The target is a DUF6440 domain-containing protein from Peptoniphilus, and the binder is a helical minibinder of 91 residues.

Target sequence: MFKDKDDKRFIKIFKERAFTESMEILLDTETGVNYLYVGAGYGMGITPLLGPDGKVVVSSQREIENYKERM

Starting binder sequence: SIREAVETVKEKLEAVEKGEATIGDLETLVATLEYMYRADPNSILASIALGASKAVLAAARETGRVEASPLKIVLRRFLRKEEKKLAAAAS

This is the structural model for those sequences.
Amino acid sequence: MFKDKDDKRFIKIFKERAFTESMEILLDTETGVNYLYVGAGYGMGITPLLGPDGKVVVSSQREIENYKERM
Amino acid sequence: SIREAVETVKEKLEAVEKGEATIGDLETLVATLEYMYRADPNSILASIALGASKAVLAAARETGRVEASPLKIVLRRFLRKEEKKLAAAAS
């Protein structure tokens, strides 16, 4: 976090939780790269999100702005 | 059918959980998830499951070793949602 106001570099655009496990998608608002966060009670992992074509998901500037408005 | 595809994914998840999944199992899993994704392309969990499975398959092909444990949580969440959808459609 680099700003003195409500700017967030990483925003959560998807959450799925059950019991002791969670899955979240984090959007990097500077690059558009989406990350998959997988959490369990004893640890966590994060990796670039791959889409259905097997390629890294990169949001456009318009998509980034749309997500910010929904927050 | 989607019901048959769900059963196939369950079988492959069992193999993953036992540490017994083969490259062939991963290939079947990817094909099945592609089918299910096409049936509901707005499903974020289907997209995640398909992408993760492709990555695991690609790594297994490159290394000769199947390291599918990252798929466990992803496939469990995906199947839970799909089973709820099937139950809702049946009522």

The site lies mostly on the target's strands, where nonpolar residues such as F14, M23, I25, L36 and V38 sit alongside charged E16, R17 and E21. It also takes in a target loop running from L49 to G54.

All structures and binding outcomes here are computed predictions, and none comes from an experiment. Each mutant is compared with its parent, the best design up to that point, and mutations always refer to the binder.

## Mutant 1: I44M

Binder I44, in helix 3, rests against target F14. What happens when it becomes methionine?

Result: Computed binding goes down, and the parent is kept. M44 cannot be placed reliably in the model, so its contacts offer no explanation.

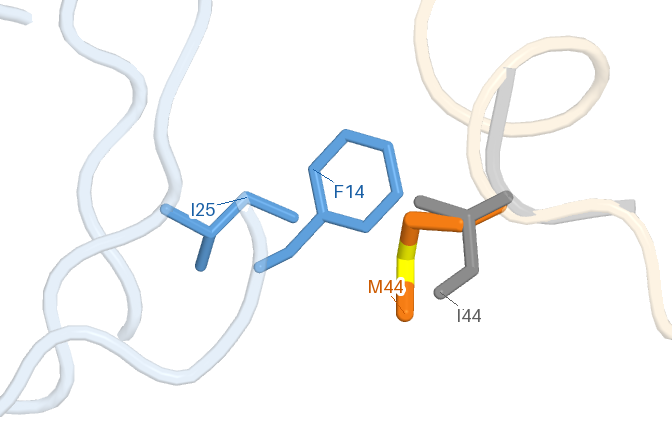
I44M near target F14 and I25, with the old side chain in gray, the new one in orange and target residues in blue. In every panel, a dashed line is a polar contact in that particular model; the description keeps to bonds found in a majority of the models.

## Mutant 2: R77F

Binder R77, in helix 4, lies against target E16, A18 and M23. How does phenylalanine compare?

Result: The mutant is expected to be a much stronger binder and becomes the parent. F77 keeps those contacts and adds target R17, E21 and S22. Binder R80 also reaches target A18 and F19, and binder K54 settles against target P52. Despite the nearby charges, this patch probably rewards a nonpolar group covering target A18, M23 and the carbon portions of their neighbors.

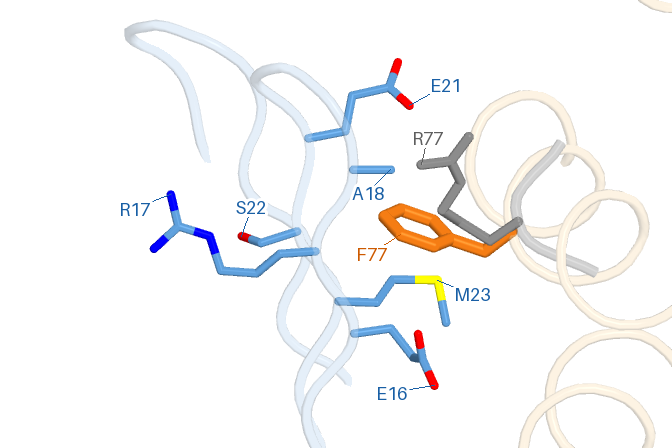
R77F with target E16, R17, A18, E21, S22 and M23.

## Mutant 3: I48T

Binder I48, in helix 3, sits among target M23, I25, L36 and L49. What does threonine do here?

Result: The mutation is predicted to destabilize the complex, so I48 stays. T48 holds target L36 and L49 but loses M23 and I25. A smaller side chain bearing a hydroxyl likely fills this hydrophobic cluster less well.

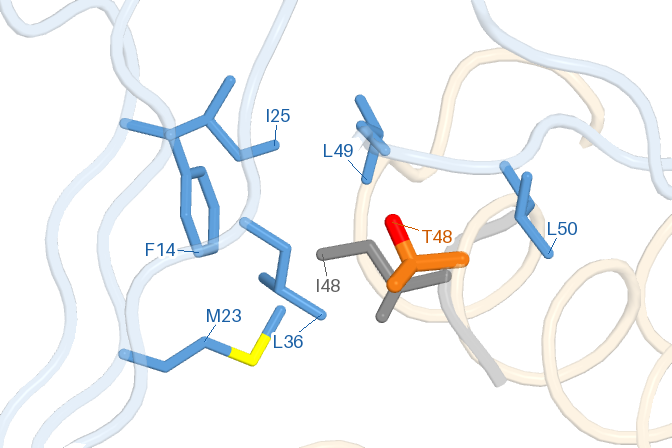
I48T among target M23, I25, L36 and L49.

## Mutant 4: I73N

In helix 4, binder I73 contacts target E21 and V38. How does asparagine fare in its place?

Result: The calculation disfavors it, and I73 is retained. N73 only grazes target V38, and the salt bridge from binder R76 to target E21 disappears. A polar amide seems a poor substitute for isoleucine's nonpolar contact with valine.

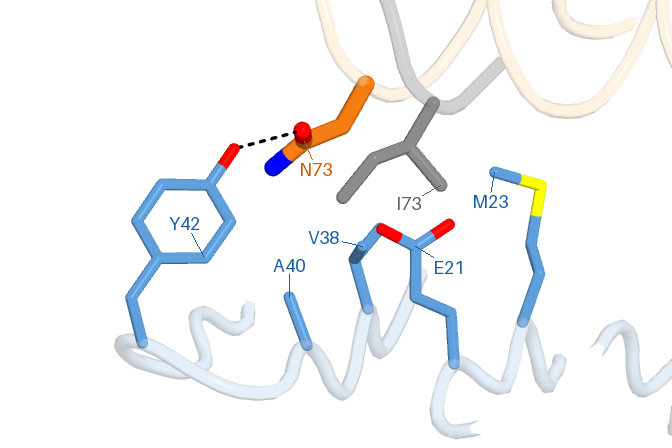
I73N beside target E21, M23, V38 and A40.

## Mutant 5: S47L

Binder S47, in helix 3, lightly brushes the target loop at L50, G51 and P52. What follows from changing it to leucine?

Result: This mutant is expected to be a weaker binder and is set aside. L47 makes fuller contact with target L49 and P52, while binder K81 loses its salt bridge to target E16. The local contacts do not explain the decline.

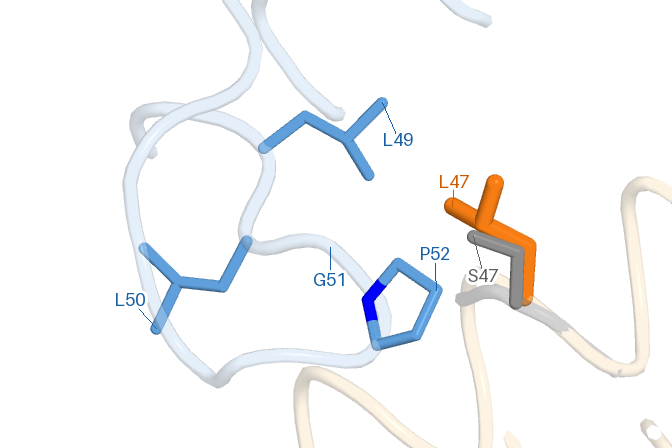
S47L next to target L49, L50, G51 and P52.

## Mutant 6: P70I

Binder P70, in helix 4, has no consistent contact with the target. What is the effect of isoleucine?

Result: Computed binding goes up, and P70I is carried forward. I70 meets target V38 and T47, although a few contacts elsewhere lapse, including the salt bridge from binder K81 to target E16. The added nonpolar contact probably helps, and replacing proline may also steady the helix.

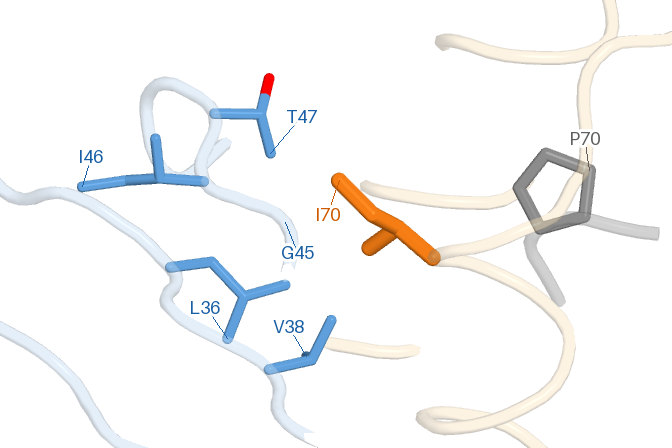
P70I with target V38, G45, I46 and T47.

## Mutant 7: L45I and F77Y

Binder L45, in helix 3, touches target F14, while binder F77 covers target E16 to A18 and E21 to M23. What if they become isoleucine and tyrosine?

Result: The pair is disfavored by the calculation, and neither is kept. I45 adds target M23. Y77 forms a hydrogen bond to target E16 but leaves S22, and binder R76 loses its salt bridge to target E21. Partly burying a hydroxyl may cost more than the new bond repays, but the two mutations cannot be judged separately.

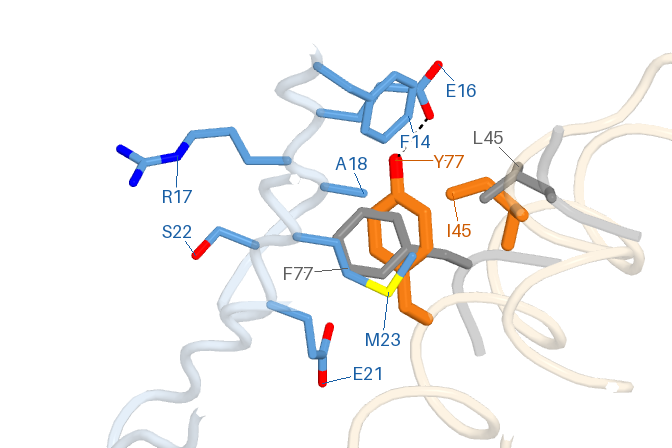
F77Y and L45I with target F14, E16, S22 and M23.

## Mutant 8: G51S

Binder G51, in helix 3, makes faint contact with the target's L50 and G51. What does adding a serine side chain do?

Result: Computed binding falls sharply, so the glycine remains. S51 presses against both target residues and hydrogen-bonds to the backbone of target L50. However, binder L50 loses target P52, and binder I70 loses target V38 and T47. Even a small side chain here may wedge the surfaces apart.

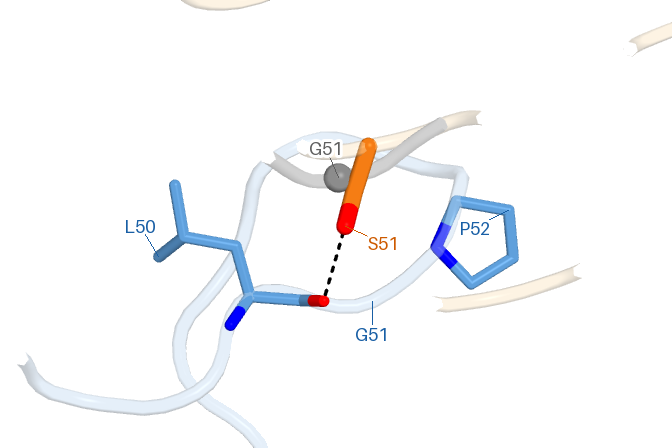
G51S facing target L50, G51 and P52.

## Mutant 9: I70L

Binder I70 lies against target V38 and T47. How does its isomer leucine compare?

Result: Computed binding is about the same, and the parent keeps I70. L70 touches target V38 but not T47, suggesting that a nonpolar residue near V38 matters more than its exact branching.

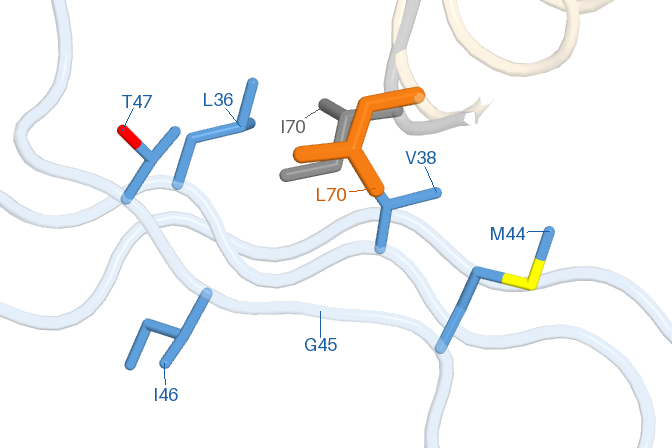
I70L near target L36, V38 and T47.

## Mutant 10: F77K

Binder F77 spans the patch around target A18 and M23, including acidic E16 and E21. What happens with lysine?

Result: The change is predicted to destabilize the complex greatly and is dropped. K77 loses target R17 and A18 and forms no salt bridge with either glutamate. Binder R80 also loses its bridge to target E21. As with arginine, a flexible, charged side chain appears to cover this patch poorly.

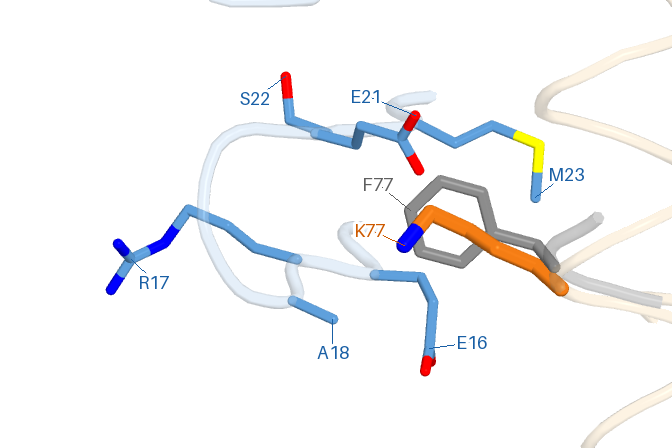
F77K with target E16, A18, E21 and M23.

## Mutant 11: R80N

Binder R80, in helix 4, forms a salt bridge with target E21. What does neutral asparagine change?

Result: The calculation has no clear preference, and R80 stays. N80 makes no lasting target contact, so the bridge seems to contribute little, perhaps because binder R76 also pairs with target E21.

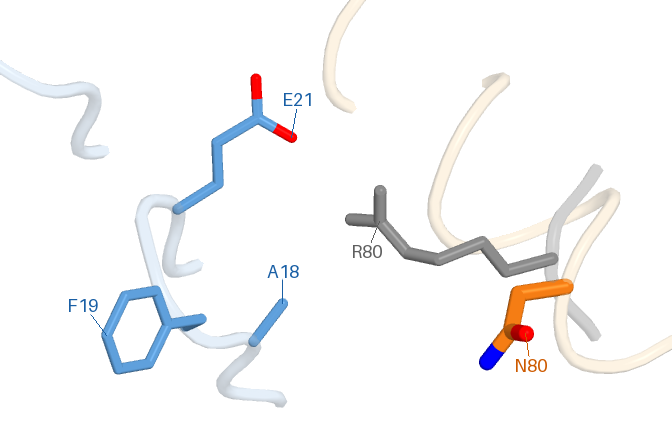
R80N beside target A18, F19 and E21.

## Mutant 12: A52Q and A55G

In helix 3, binder A52 has no regular target partner, and binder A55 just reaches target L50. How do glutamine at 52 and glycine at 55 fare together?

Result: They are predicted to stabilize the complex, and both enter the parent. Q52 lies against target L36 and L50 and hydrogen-bonds to the latter's backbone, while G55 still only skims target L50. Binder K54 gains target G54, and binder R80 regains target F19. Glutamine may anchor the loop while glycine leaves it room, but neither mutation is tested alone.

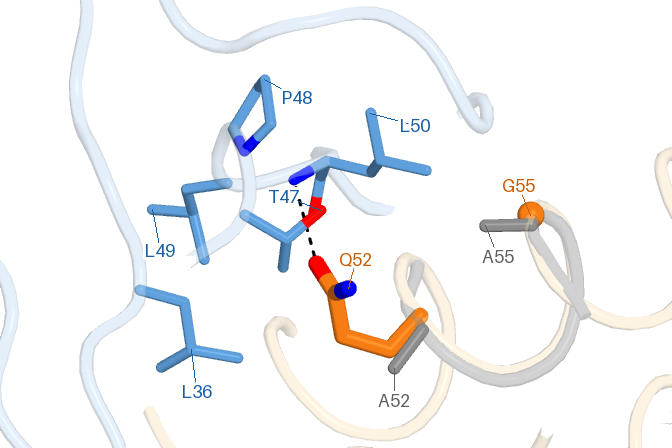
A52Q and A55G with target L36, P48, L49 and L50.

## Mutant 13: I44L

Binder I44 still rests on target F14. What is the effect of leucine?

Result: Predicted binding hardly moves, and the parent is unchanged. L44 keeps target F14 and adds I25, while binder V74 loses target M23. The gain and loss may offset each other.

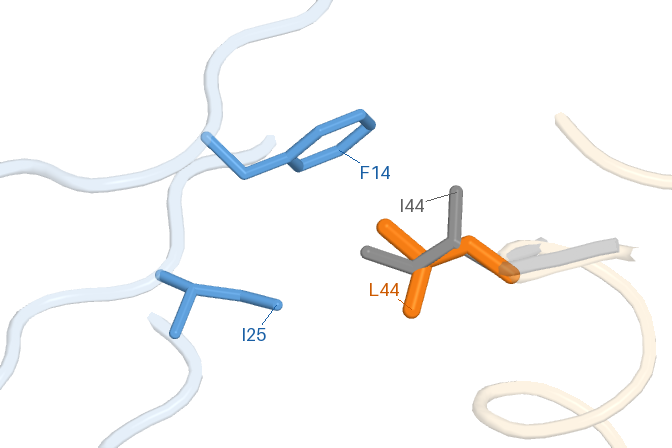
I44L near target F14 and I25.

## Mutant 14: G55N and F77V

Binder G55 grazes target L50, and binder F77 covers the patch around target A18 and M23. What if they become asparagine and valine?

Result: The double mutant is expected to be a weaker binder and is not kept. V77 misses target R17 and S22. N55 contacts target L50, while binder Q52 loses both its contact and its hydrogen bond there. Reduced coverage at 77, crowding at 55, or both could be responsible.

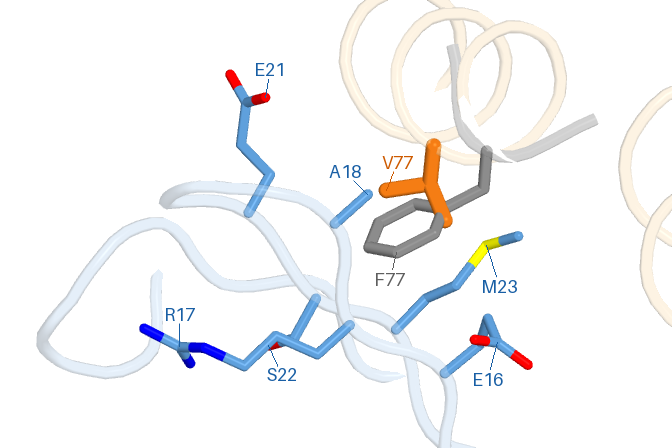
F77V with target R17, A18, S22 and M23.

## Mutant 15: I44M and Q52Y

Binder I44 touches target F14, and binder Q52 contacts target L36 and L50, bonding to the latter's backbone. How do methionine at 44 and tyrosine at 52 compare?

Result: The calculation strongly disfavors the pair, so the parent stands. M44 adds target I25. Y52 adds target T47 and shifts the hydrogen bond to the backbone of target P48. Binder I70 loses target V38 and G45, and binder V74 loses target M23. The bulky ring may displace helix 4, though I44M, disfavored alone in an earlier parent, may share the blame.

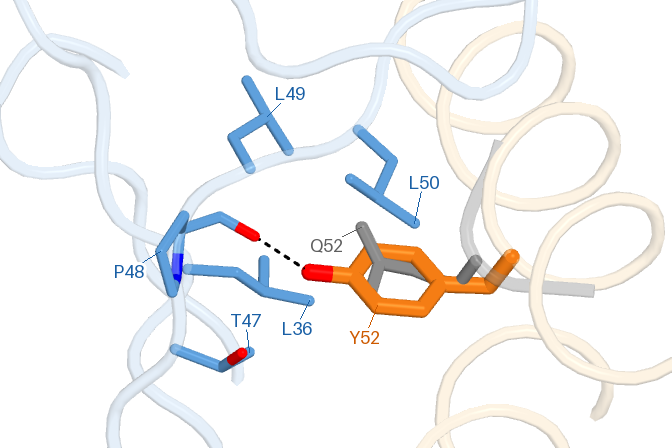
Q52Y among target L36, T47, P48 and L50.

## Mutant 16: F77I

Binder F77 contacts target E16, R17, A18, E21, S22 and M23. What happens when isoleucine replaces the ring?

Result: The mutant is expected to bind about as well as the parent, which keeps F77. I77 retains all those partners except R17, and binder L45 picks up target E16 and M23. Sufficient nonpolar bulk seems to matter more here than aromaticity.

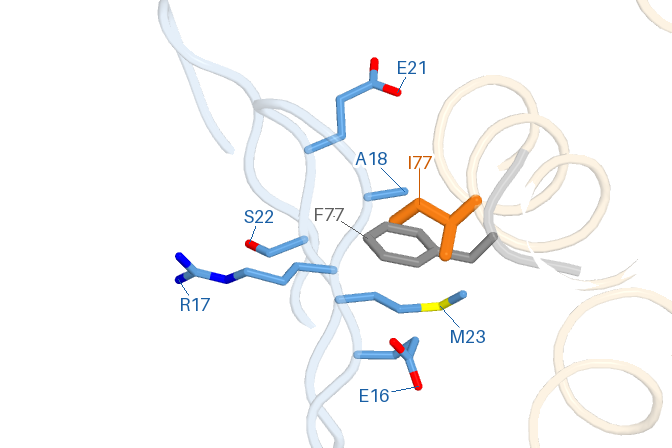
F77I with target E16, R17, A18, E21, S22 and M23.

## Mutant 17: S47N

Binder S47 is only marginally in touch with target L50, G51 and P52. How does asparagine fare?

Result: Computed binding stays roughly level, and S47 remains. N47 rests against target P52 with no evident benefit. Given the leucine result, this position may suit modest polar residues better than a larger hydrophobic one.

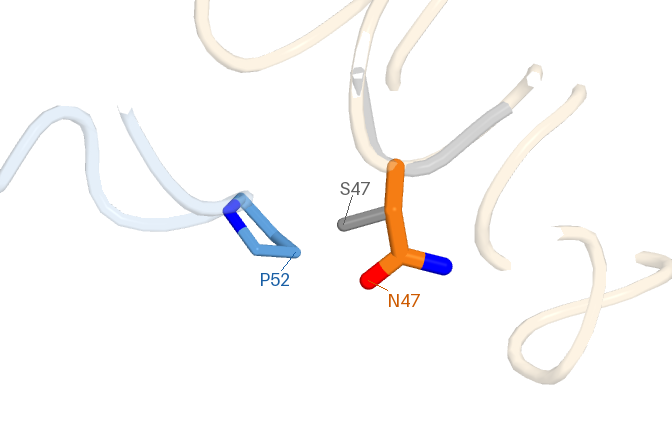
S47N beside target P52.

## Mutant 18: G55W

Binder G55 makes only glancing contact with target L50. What does tryptophan do here?

Result: It is predicted to destabilize the complex and is not adopted. W55 leans on target L50, but binder Q52 loses its contact and hydrogen bond with that residue, and binder I70 loses target G45. The same losses appear in the mutant carrying G55N, suggesting that larger side chains at 55 compete with Q52 for the loop.

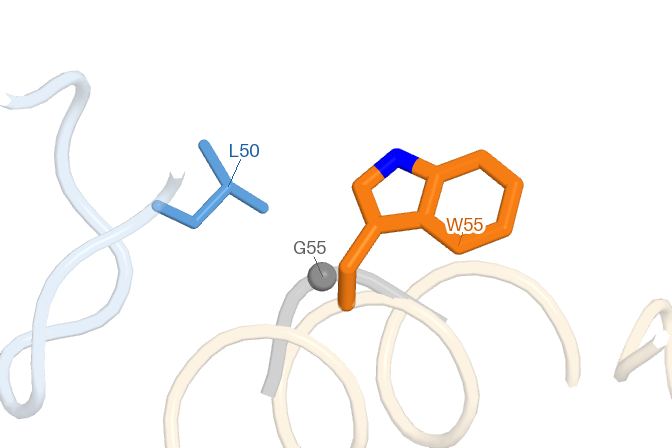
G55W against target L50.

## The best design and what the target wants

The best design overall is mutant 12, which carries A52Q, A55G, P70I and R77F. It is expected to be a much stronger binder than the starting design, and its interface is modelled with confidence.

Final binder sequence: SIREAVETVKEKLEAVEKGEATIGDLETLVATLEYMYRADPNSILASIALGQSKGVLAAARETGRVEASILKIVLRFFLRKEEKKLAAAAS

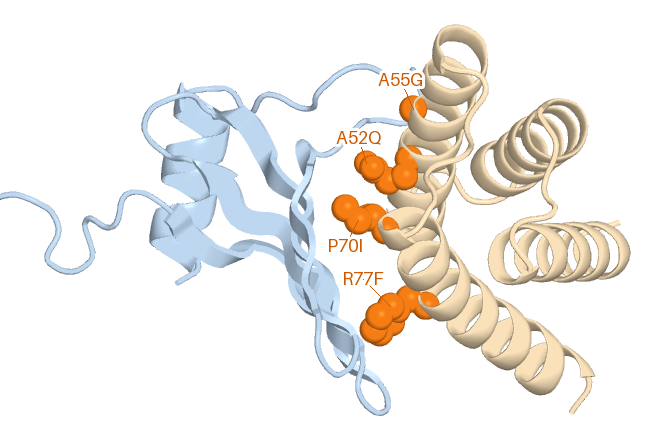
The final complex, with the target in pale blue, the binder in pale orange and side chains that differ from the start as orange spheres.

The predictions favor a largely nonpolar face on binder helices 3 and 4. Position 77 does best with phenylalanine or isoleucine over target A18 and M23. Isoleucine suits position 48, among target M23, I25, L36 and L49, and position 73, beside target V38. Either isoleucine or leucine serves at 70, also by target V38, and at 44, against target F14.

Along the target loop, the predictions favor a close fit, with glycine at binder position 51 and the combination of glycine at 55 with a glutamine at 52 that bonds to the backbone of target L50. Binder position 47 accepts serine or asparagine, and the salt bridge from position 80 appears dispensable.

The calculations argue against positive charge at binder position 77, small polar residues at 48 and 73, methionine at 44, leucine at 47, and added bulk at 51 or 55. Tyrosine at 52 or 77 and valine at 77 are doubtful, though each appears only alongside another mutation. A new hydrogen bond or contact tends not to be favored when it comes at the expense of the surrounding fit.